The target is a protein from unclassified Acidobacteriota, annotated as containing the dimerisation/phosphoacceptor domain of a signal transduction histidine kinase. Its binding site runs along helices, where a largely hydrophobic strip is bordered by charged and polar side chains. The binder is a 63-residue minibinder with two helices joined by a loop.

Target: MLLKKKRDGKIEDKMCPEDSTLNEESHALTNEERLRALVEAYETKLSEIIDLVAHVRHEINNPLTGVIGQAQLLLREPLSEKARQRVETIEQLAGRIRDTVAQLRTVQRPQSYKASEDKKTETETPPRH

Starting binder: SEELRRRIREAAEFQPYAHEKIEGYLRRAARGEEGEELERLAEEVEWLLRQMIEMYEEILALL

Here is the predicted structure of the unmutated complex.
Amino acid sequence: MLLKKKRDGKIEDKMCPEDSTLNEESHALTNEERLRALVEAYETKLSEIIDLVAHVRHEINNPLTGVIGQAQLLLREPLSEKARQRVETIEQLAGRIRDTVAQLRTVQRPQSYKASEDKKTETETPPRH
Amino acid sequence: SEELRRRIREAAEFQPYAHEKIEGYLRRAARGEEGEELERLAEEVEWLLRQMIEMYEEILALL
Repeated sequence: MLLKKKRDGKIEDKMCPEDSTLNEESHALTNEERLRALVEAYETKLSEIIDLVAHVRHEINNPLTGVIGQAQLLLREPLSEKARQRVETIEQLAGRIRDTVAQLRTVQRPQSYKASEDKKTETETPPRH
Repeated sequence: SEELRRRIREAAEFQPYAHEKIEGYLRRAARGEEGEELERLAEEVEWLLRQMIEMYEEILALL
């Protein structure tokens, strides 16, 4: 009587066909989560490259400033003609490296971060922000 | 991007060697030293500087 639910109803549930429906919904979320994870991995990798570039830039700028300064001071003193030409060449080339390395500053985080940081989130502006 | 990392590492490893040579030459020139050995060092320093320029320009081009 009150055992009519116990009559084996449990046995049919071991198939759980409804799980396939949940699995599809779970698969859809998994696909979206996979795409999001790929984007996050890409952005993490890009951030690592930006940080590495900044580190190299700092390591290079300090010695180059010293080299340029030493060369400039030497050029204010008596030097043989040959030494003067060498020191002038060193100053010029070091300055060019410094300028080239300074251009590495233009490596910045993707603009999409700024757009996604747009927390004003006027719900109607997702296409534009 | 793997190429970018390789070039950045190469430049970072090259820099301390080049810096030591450049400072070595400038210090000896400041003391008024002369001679064939110093001239060879000067030529090496100029070559190192040109290689560094090329390395950083290639890194820039990949960004």

All structures and binding changes here are computed predictions, not measurements. Each variant is built from, and compared with, the parent sequence, meaning the best design so far. Edits always refer to the binder.

## Variant 1: the loop and helix 2

E34I with E43P is predicted to bind far worse, and no reliable bound arrangement emerges. In the parent, loop residue E34 only grazes target S80, while E43 forms a salt bridge with target R86. Proline removes that charge and tends to break helices, making it the likelier culprit.

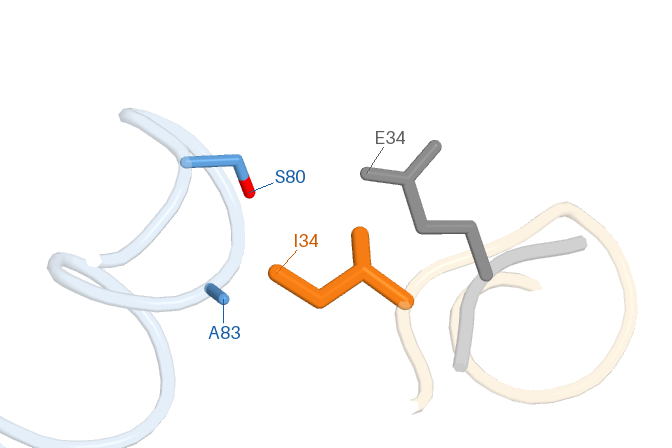
E34I near target S80 and A83, with the variant overlaid on the earlier pose; the old side chain is gray, the new one orange and target residues blue. Each close-up shows one of several predicted models, with close polar atoms joined by dashes; some don't hold up in repeat predictions, and the text doesn't count them.

## Variant 2: along helix 2

Together, L49A and L60K rank better, and both enter the parent sequence. L49 touches target I90, L93, A94 and I97, whereas alanine keeps only L93. K60 gives up leucine's contact with target T100, but stays against Q103 and L104 and hydrogen-bonds to Q103. Lysine's greasy stem and polar tip may suit this mixed surface, though neither edit is tested alone.

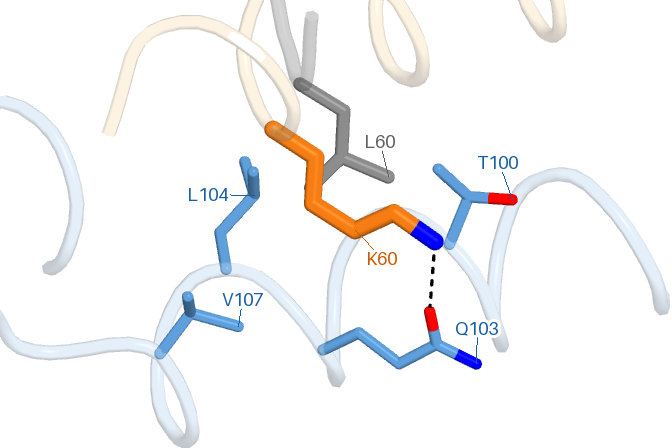
L60K with target T100, Q103, L104 and V107.

## Variant 3: one edit per helix

A29V and Y56L are predicted to stabilize the complex, so both are carried forward. On helix 1, valine rests against target L74, which alanine hardly reaches. On helix 2, leucine keeps tyrosine's contacts with target I60, T100 and V101 but loses V56 and I97. Branched hydrocarbon side chains may fit these mostly nonpolar patches more neatly.

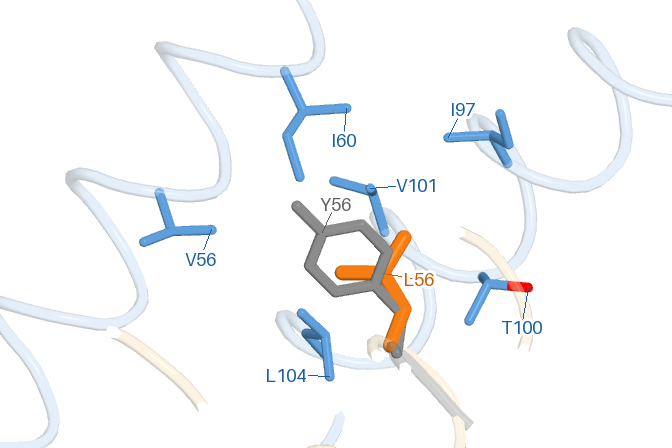
Y56L among target V56, I60, I97, T100, V101 and L104.

## Variant 4: early helix 2

A42D ranks far worse. Alanine lies against target R86, and aspartate adds a salt bridge to it, but binder E43 and E46 lose theirs. The new charge may disturb how the arginine sits: an attractive pair need not improve the interface as a whole.

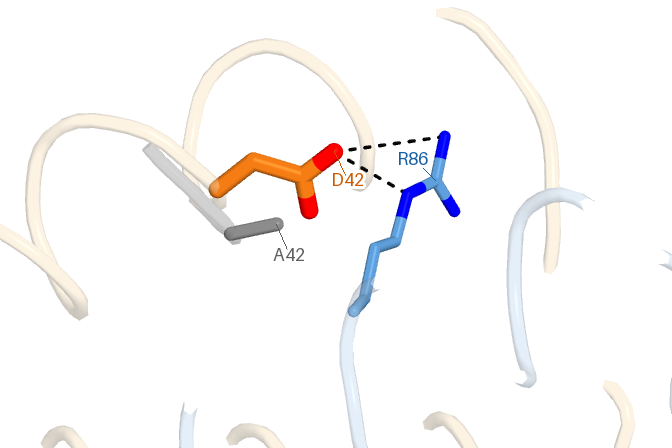
A42D beside target R86.

## Variant 5: both helices

Combining R5H and M52P is predicted to destabilize the complex greatly. On helix 1, histidine keeps arginine's contact with target L52, shedding both a salt bridge to target E48 and an unfavorable approach to K45. P52 still touches target I97, as methionine does, but proline probably distorts helix 2.

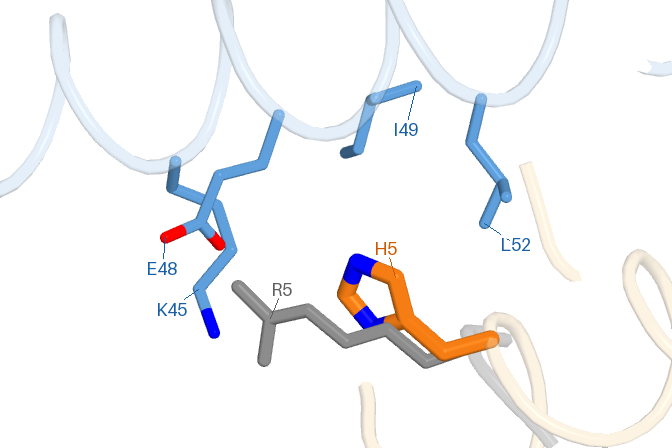
R5H near target K45, E48, I49 and L52.

## Variant 6: both ends of helix 2

With A42I and I59L, predicted binding is far worse and the binder's placement becomes uncertain. The parent's A42 sits against target R86, and its I59 against target L104. Since aspartate also fares badly at 42, that position may have room only for a small residue, although I59L could contribute.

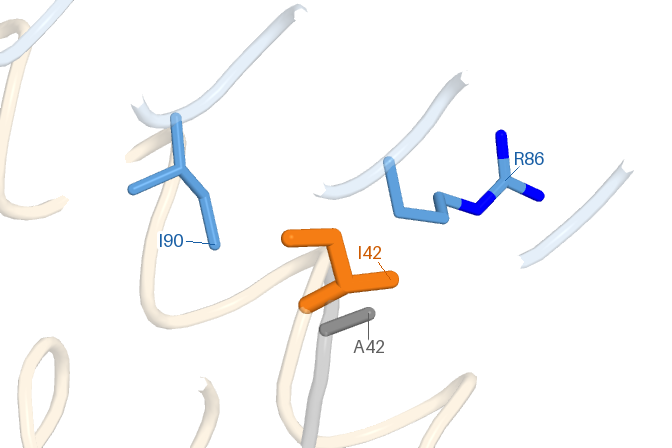
A42I near target R86 and I90.

## Variant 7: helix 2 and the tail

E46D plus L63M leaves the ranking about the same, so the parent stays. The shorter aspartate loses glutamate's salt bridge to target R86 and only skims T89 and L93. At the tail, methionine keeps target L104 and adds V107. Either both edits matter little or they cancel.

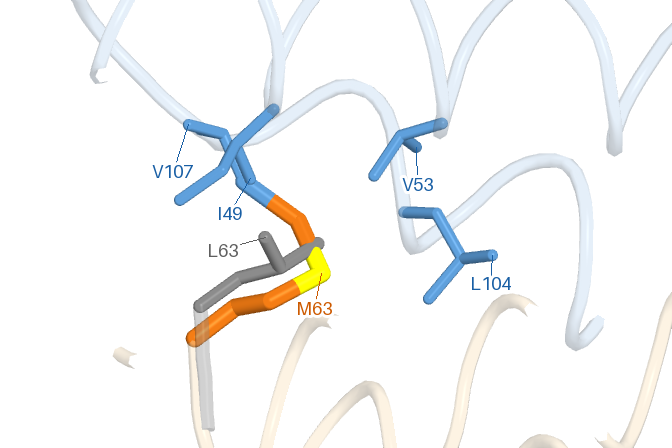
L63M with target I49, V53, L104 and V107.

## Variant 8: late helix 1 and helix 2

Pairing A30Q with E46D makes no clear difference to predicted binding. Glutamine reaches target L74, which alanine only brushes, and D46 again loses the bridge to target R86. Seeing this with different partner edits suggests that this particular bridge is dispensable.

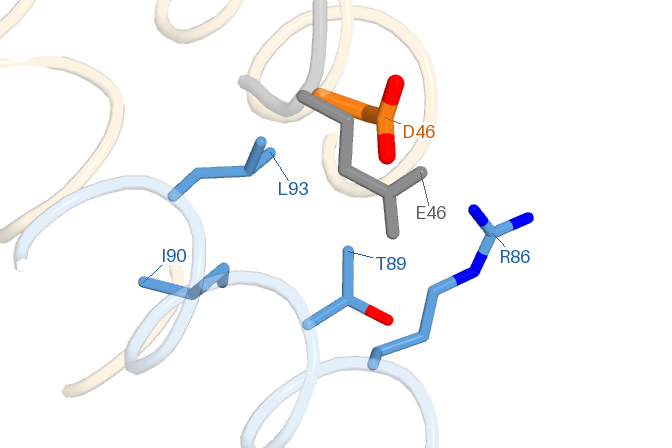
E46D with target R86, T89, I90 and L93.

## Variant 9: positions 30 and 53

A30H and I53T rank level with the parent. Histidine makes fuller contact with target L74. On helix 2, the smaller, more polar threonine loosens isoleucine's hold on target R96 and I97. A gain may offset a loss here.

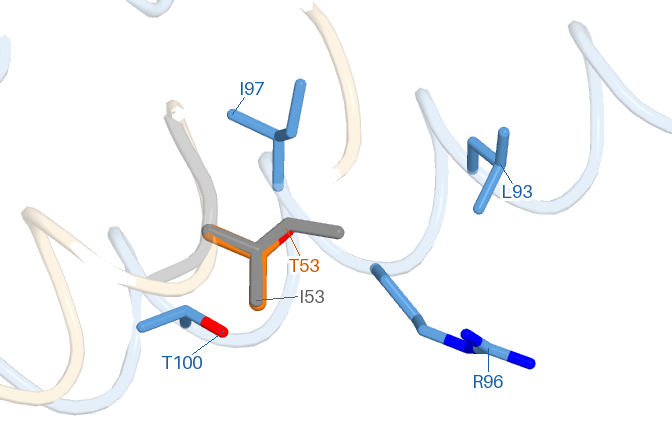
I53T near target L93, R96, I97 and T100.

## Variant 10: along helix 1

R5E with H19N leaves predicted stability essentially unchanged. Reversing the charge trades a salt bridge to target E48 for one to K45, and the like-charge neighbor switches too. With opposite charges side by side, neither sign seems preferred. N19 touches target P63, just as histidine does.

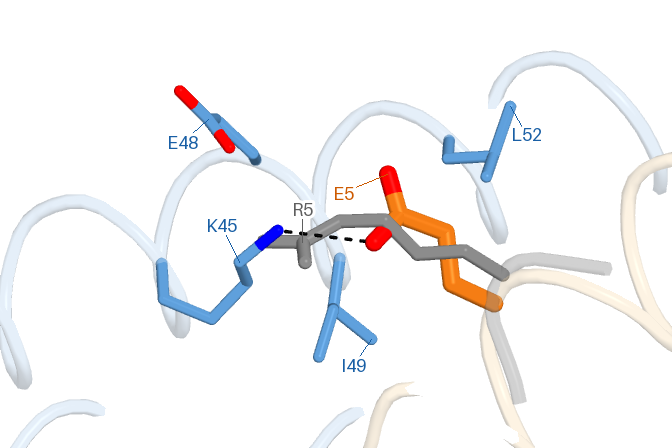
R5E near target K45, E48, I49 and L52.

## Variant 11: the middle of helix 1

H19F is predicted to bind better and joins the parent sequence. Histidine contacts only target P63, whereas phenylalanine also reaches I60 and L64. Binder Q15 gains contact with target E59 as well. This edit is made alone, and the nonpolar ring probably covers a hydrophobic patch that histidine and asparagine leave underused.

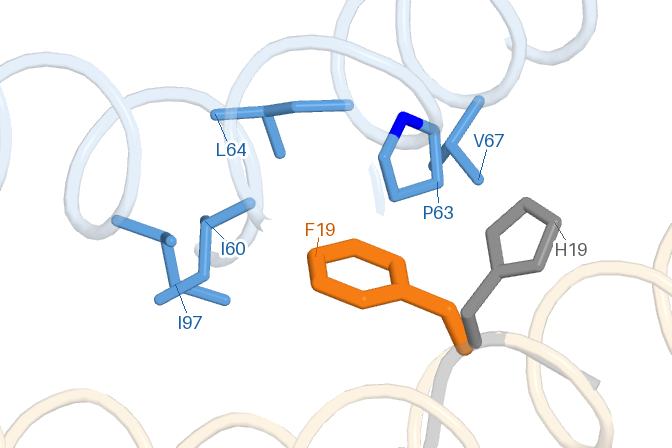
H19F among target I60, P63, L64, V67 and I97.

## Variant 12: the end of helix 1

V29L and A30V rank about the same as the parent. Leucine keeps valine's contact with target L74, and V30 now leans on it too, while binder L26 loses target V87. Extra hydrophobic bulk here appears to offer no net benefit.

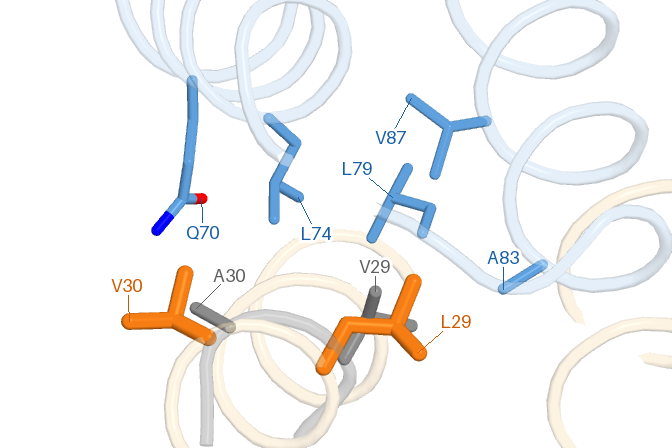
V29L and A30V near target Q70, L74, L79, A83 and V87.

## Variant 13: the connecting loop

E34K has little effect on predicted binding. Glutamate only grazes target S80, and lysine finds no lasting partner. Tolerance of a charge reversal suggests an exposed position, and points further toward the proline in variant 1.

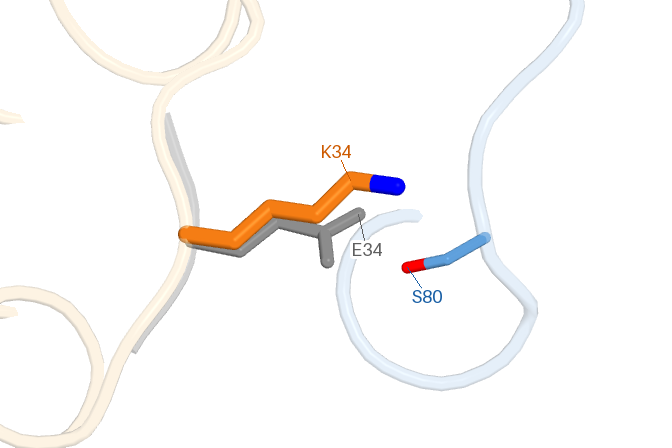
E34K near target S80.

## Variant 14: the last residue

L63N neither stabilizes nor destabilizes the modelled complex appreciably. Leucine lies against target L104 and T106, while asparagine touches V107 instead. The tail may be mobile enough to accept polar and nonpolar residues alike.

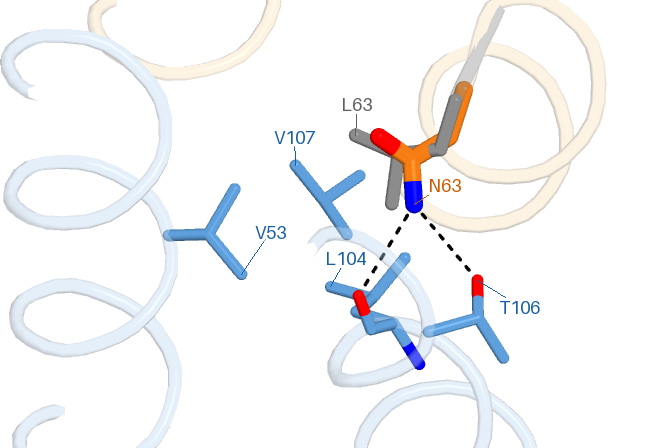
L63N with target V53, L104, T106 and V107.

## Variant 15: around the turn

With A30V and E34Q, the ranking holds steady. Valine turns faint contacts with target Q70 and L74 into firmer ones, and glutamine loses the slight touch on target S80. Both positions behave like the rim of the interface, where added contact counts for little.

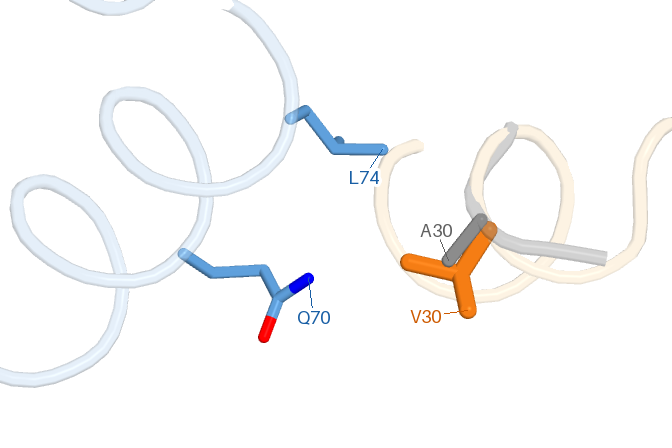
A30V beside target Q70 and L74.

## Variant 16: late helix 2

E57F is predicted to bind about as well as the parent. Phenylalanine still lies against target T100 but cannot make glutamate's hydrogen bond to it. That bond may be worth little if water competes for both partners.

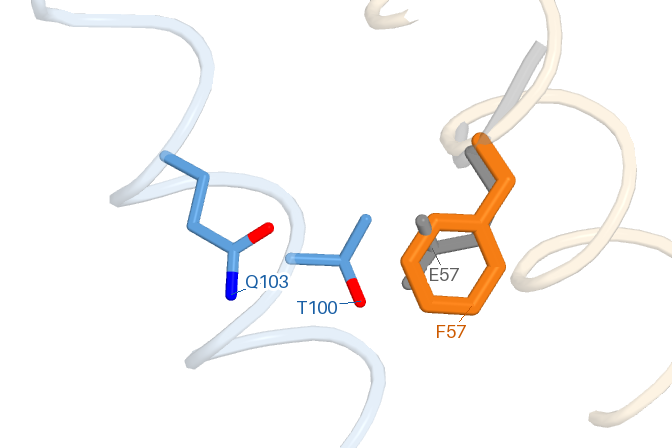
E57F near target T100 and Q103.

## Variant 17: positions 30 and 57

A30G plus E57D brings no real change in rank. Glycine retains only a faint contact with target L74, and the shorter aspartate scarcely reaches target T100, losing the hydrogen bond. This again suggests that neither side chain carries much of the interface.

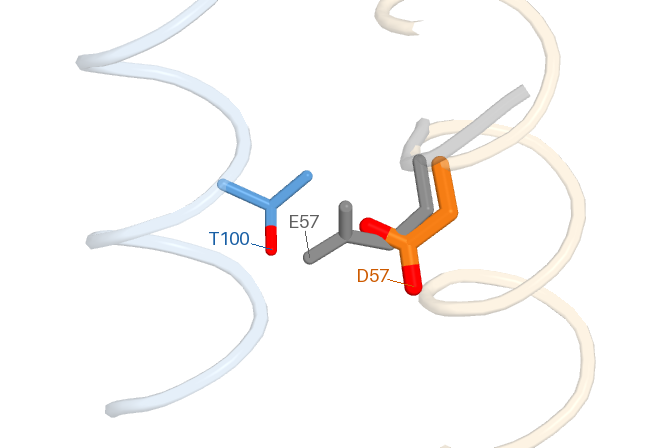
E57D beside target T100.

## Variant 18: positions 26 and 43

L26Y with E43G is predicted to destabilize the complex severely, and the binder shifts position. On helix 1, L26 nestles among target V67, Q70, L74 and V87, while on helix 2, E43 pairs with target R86. Neither replacement holds a stable contact. Tyrosine may be too large for the pocket, and glycine removes a charge and may loosen the helix. Either could be responsible.

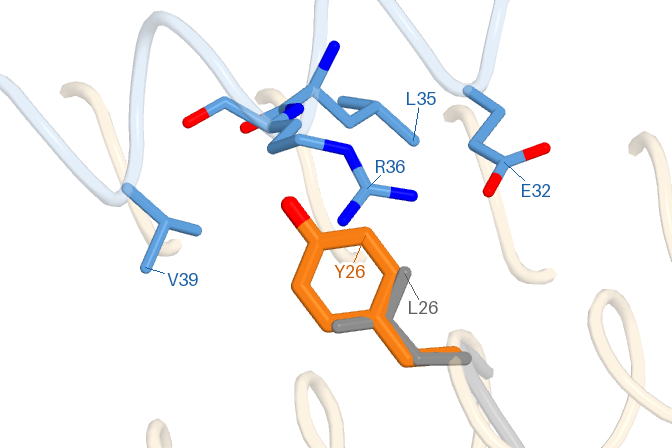
L26Y near target E32, L35, R36 and V39, with the old binder overlaid on the new pose.

## Variant 19: early helix 1

R5W and A12L rank roughly even with the parent. Tryptophan keeps target L52, loses I49 and removes the like-charge approach to K45. Leucine reaches target H55, V56 and E59 more fully than alanine, while binder Q15 loses E59. The contacts do not explain why the added coverage brings no gain.

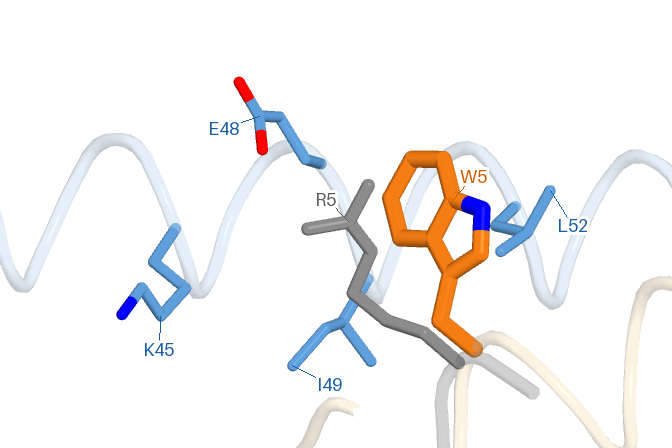
R5W near target K45, E48, I49 and L52.

## The resulting design

The best design carries H19F, A29V, L49A, Y56L and L60K. It ranks far better than the start, and its interface is predicted with confidence.

Final binder: SEELRRRIREAAEFQPYAFEKIEGYLRRVARGEEGEELERLAEEVEWLARQMIEMLEEIKALL

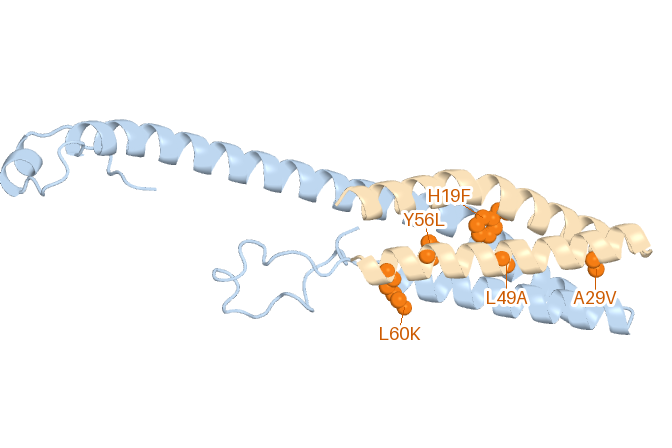
The final complex, with the target pale blue, the binder pale orange and side chains that differ from the start as orange spheres.

The predictions favor well-fitted nonpolar side chains along the target's hydrophobic strip. The clearest case is phenylalanine at binder position 19, against target I60, P63 and L64. Binder L26 and V29 cover target L74, while L56 meets target I60, T100 and V101. A small residue at 49 and lysine at 60, beside target Q103, are favored as a pair, as are V29 and L56. Binder L4, I8, I22, Y25, V45 and M52 supply further hydrophobic contact, though their separate contributions are not established.

Around target R86, the predictions favor keeping alanine at 42, with acidic residues nearby. Both variants that replace E43 rank far worse, but each has a second edit and a helix-unfriendly replacement. Binder positions 5, 30, 34, 57 and 63 appear permissive. The changes to avoid are a larger or charged residue at 42, proline within helix 2, and tyrosine at 26 combined with glycine at 43.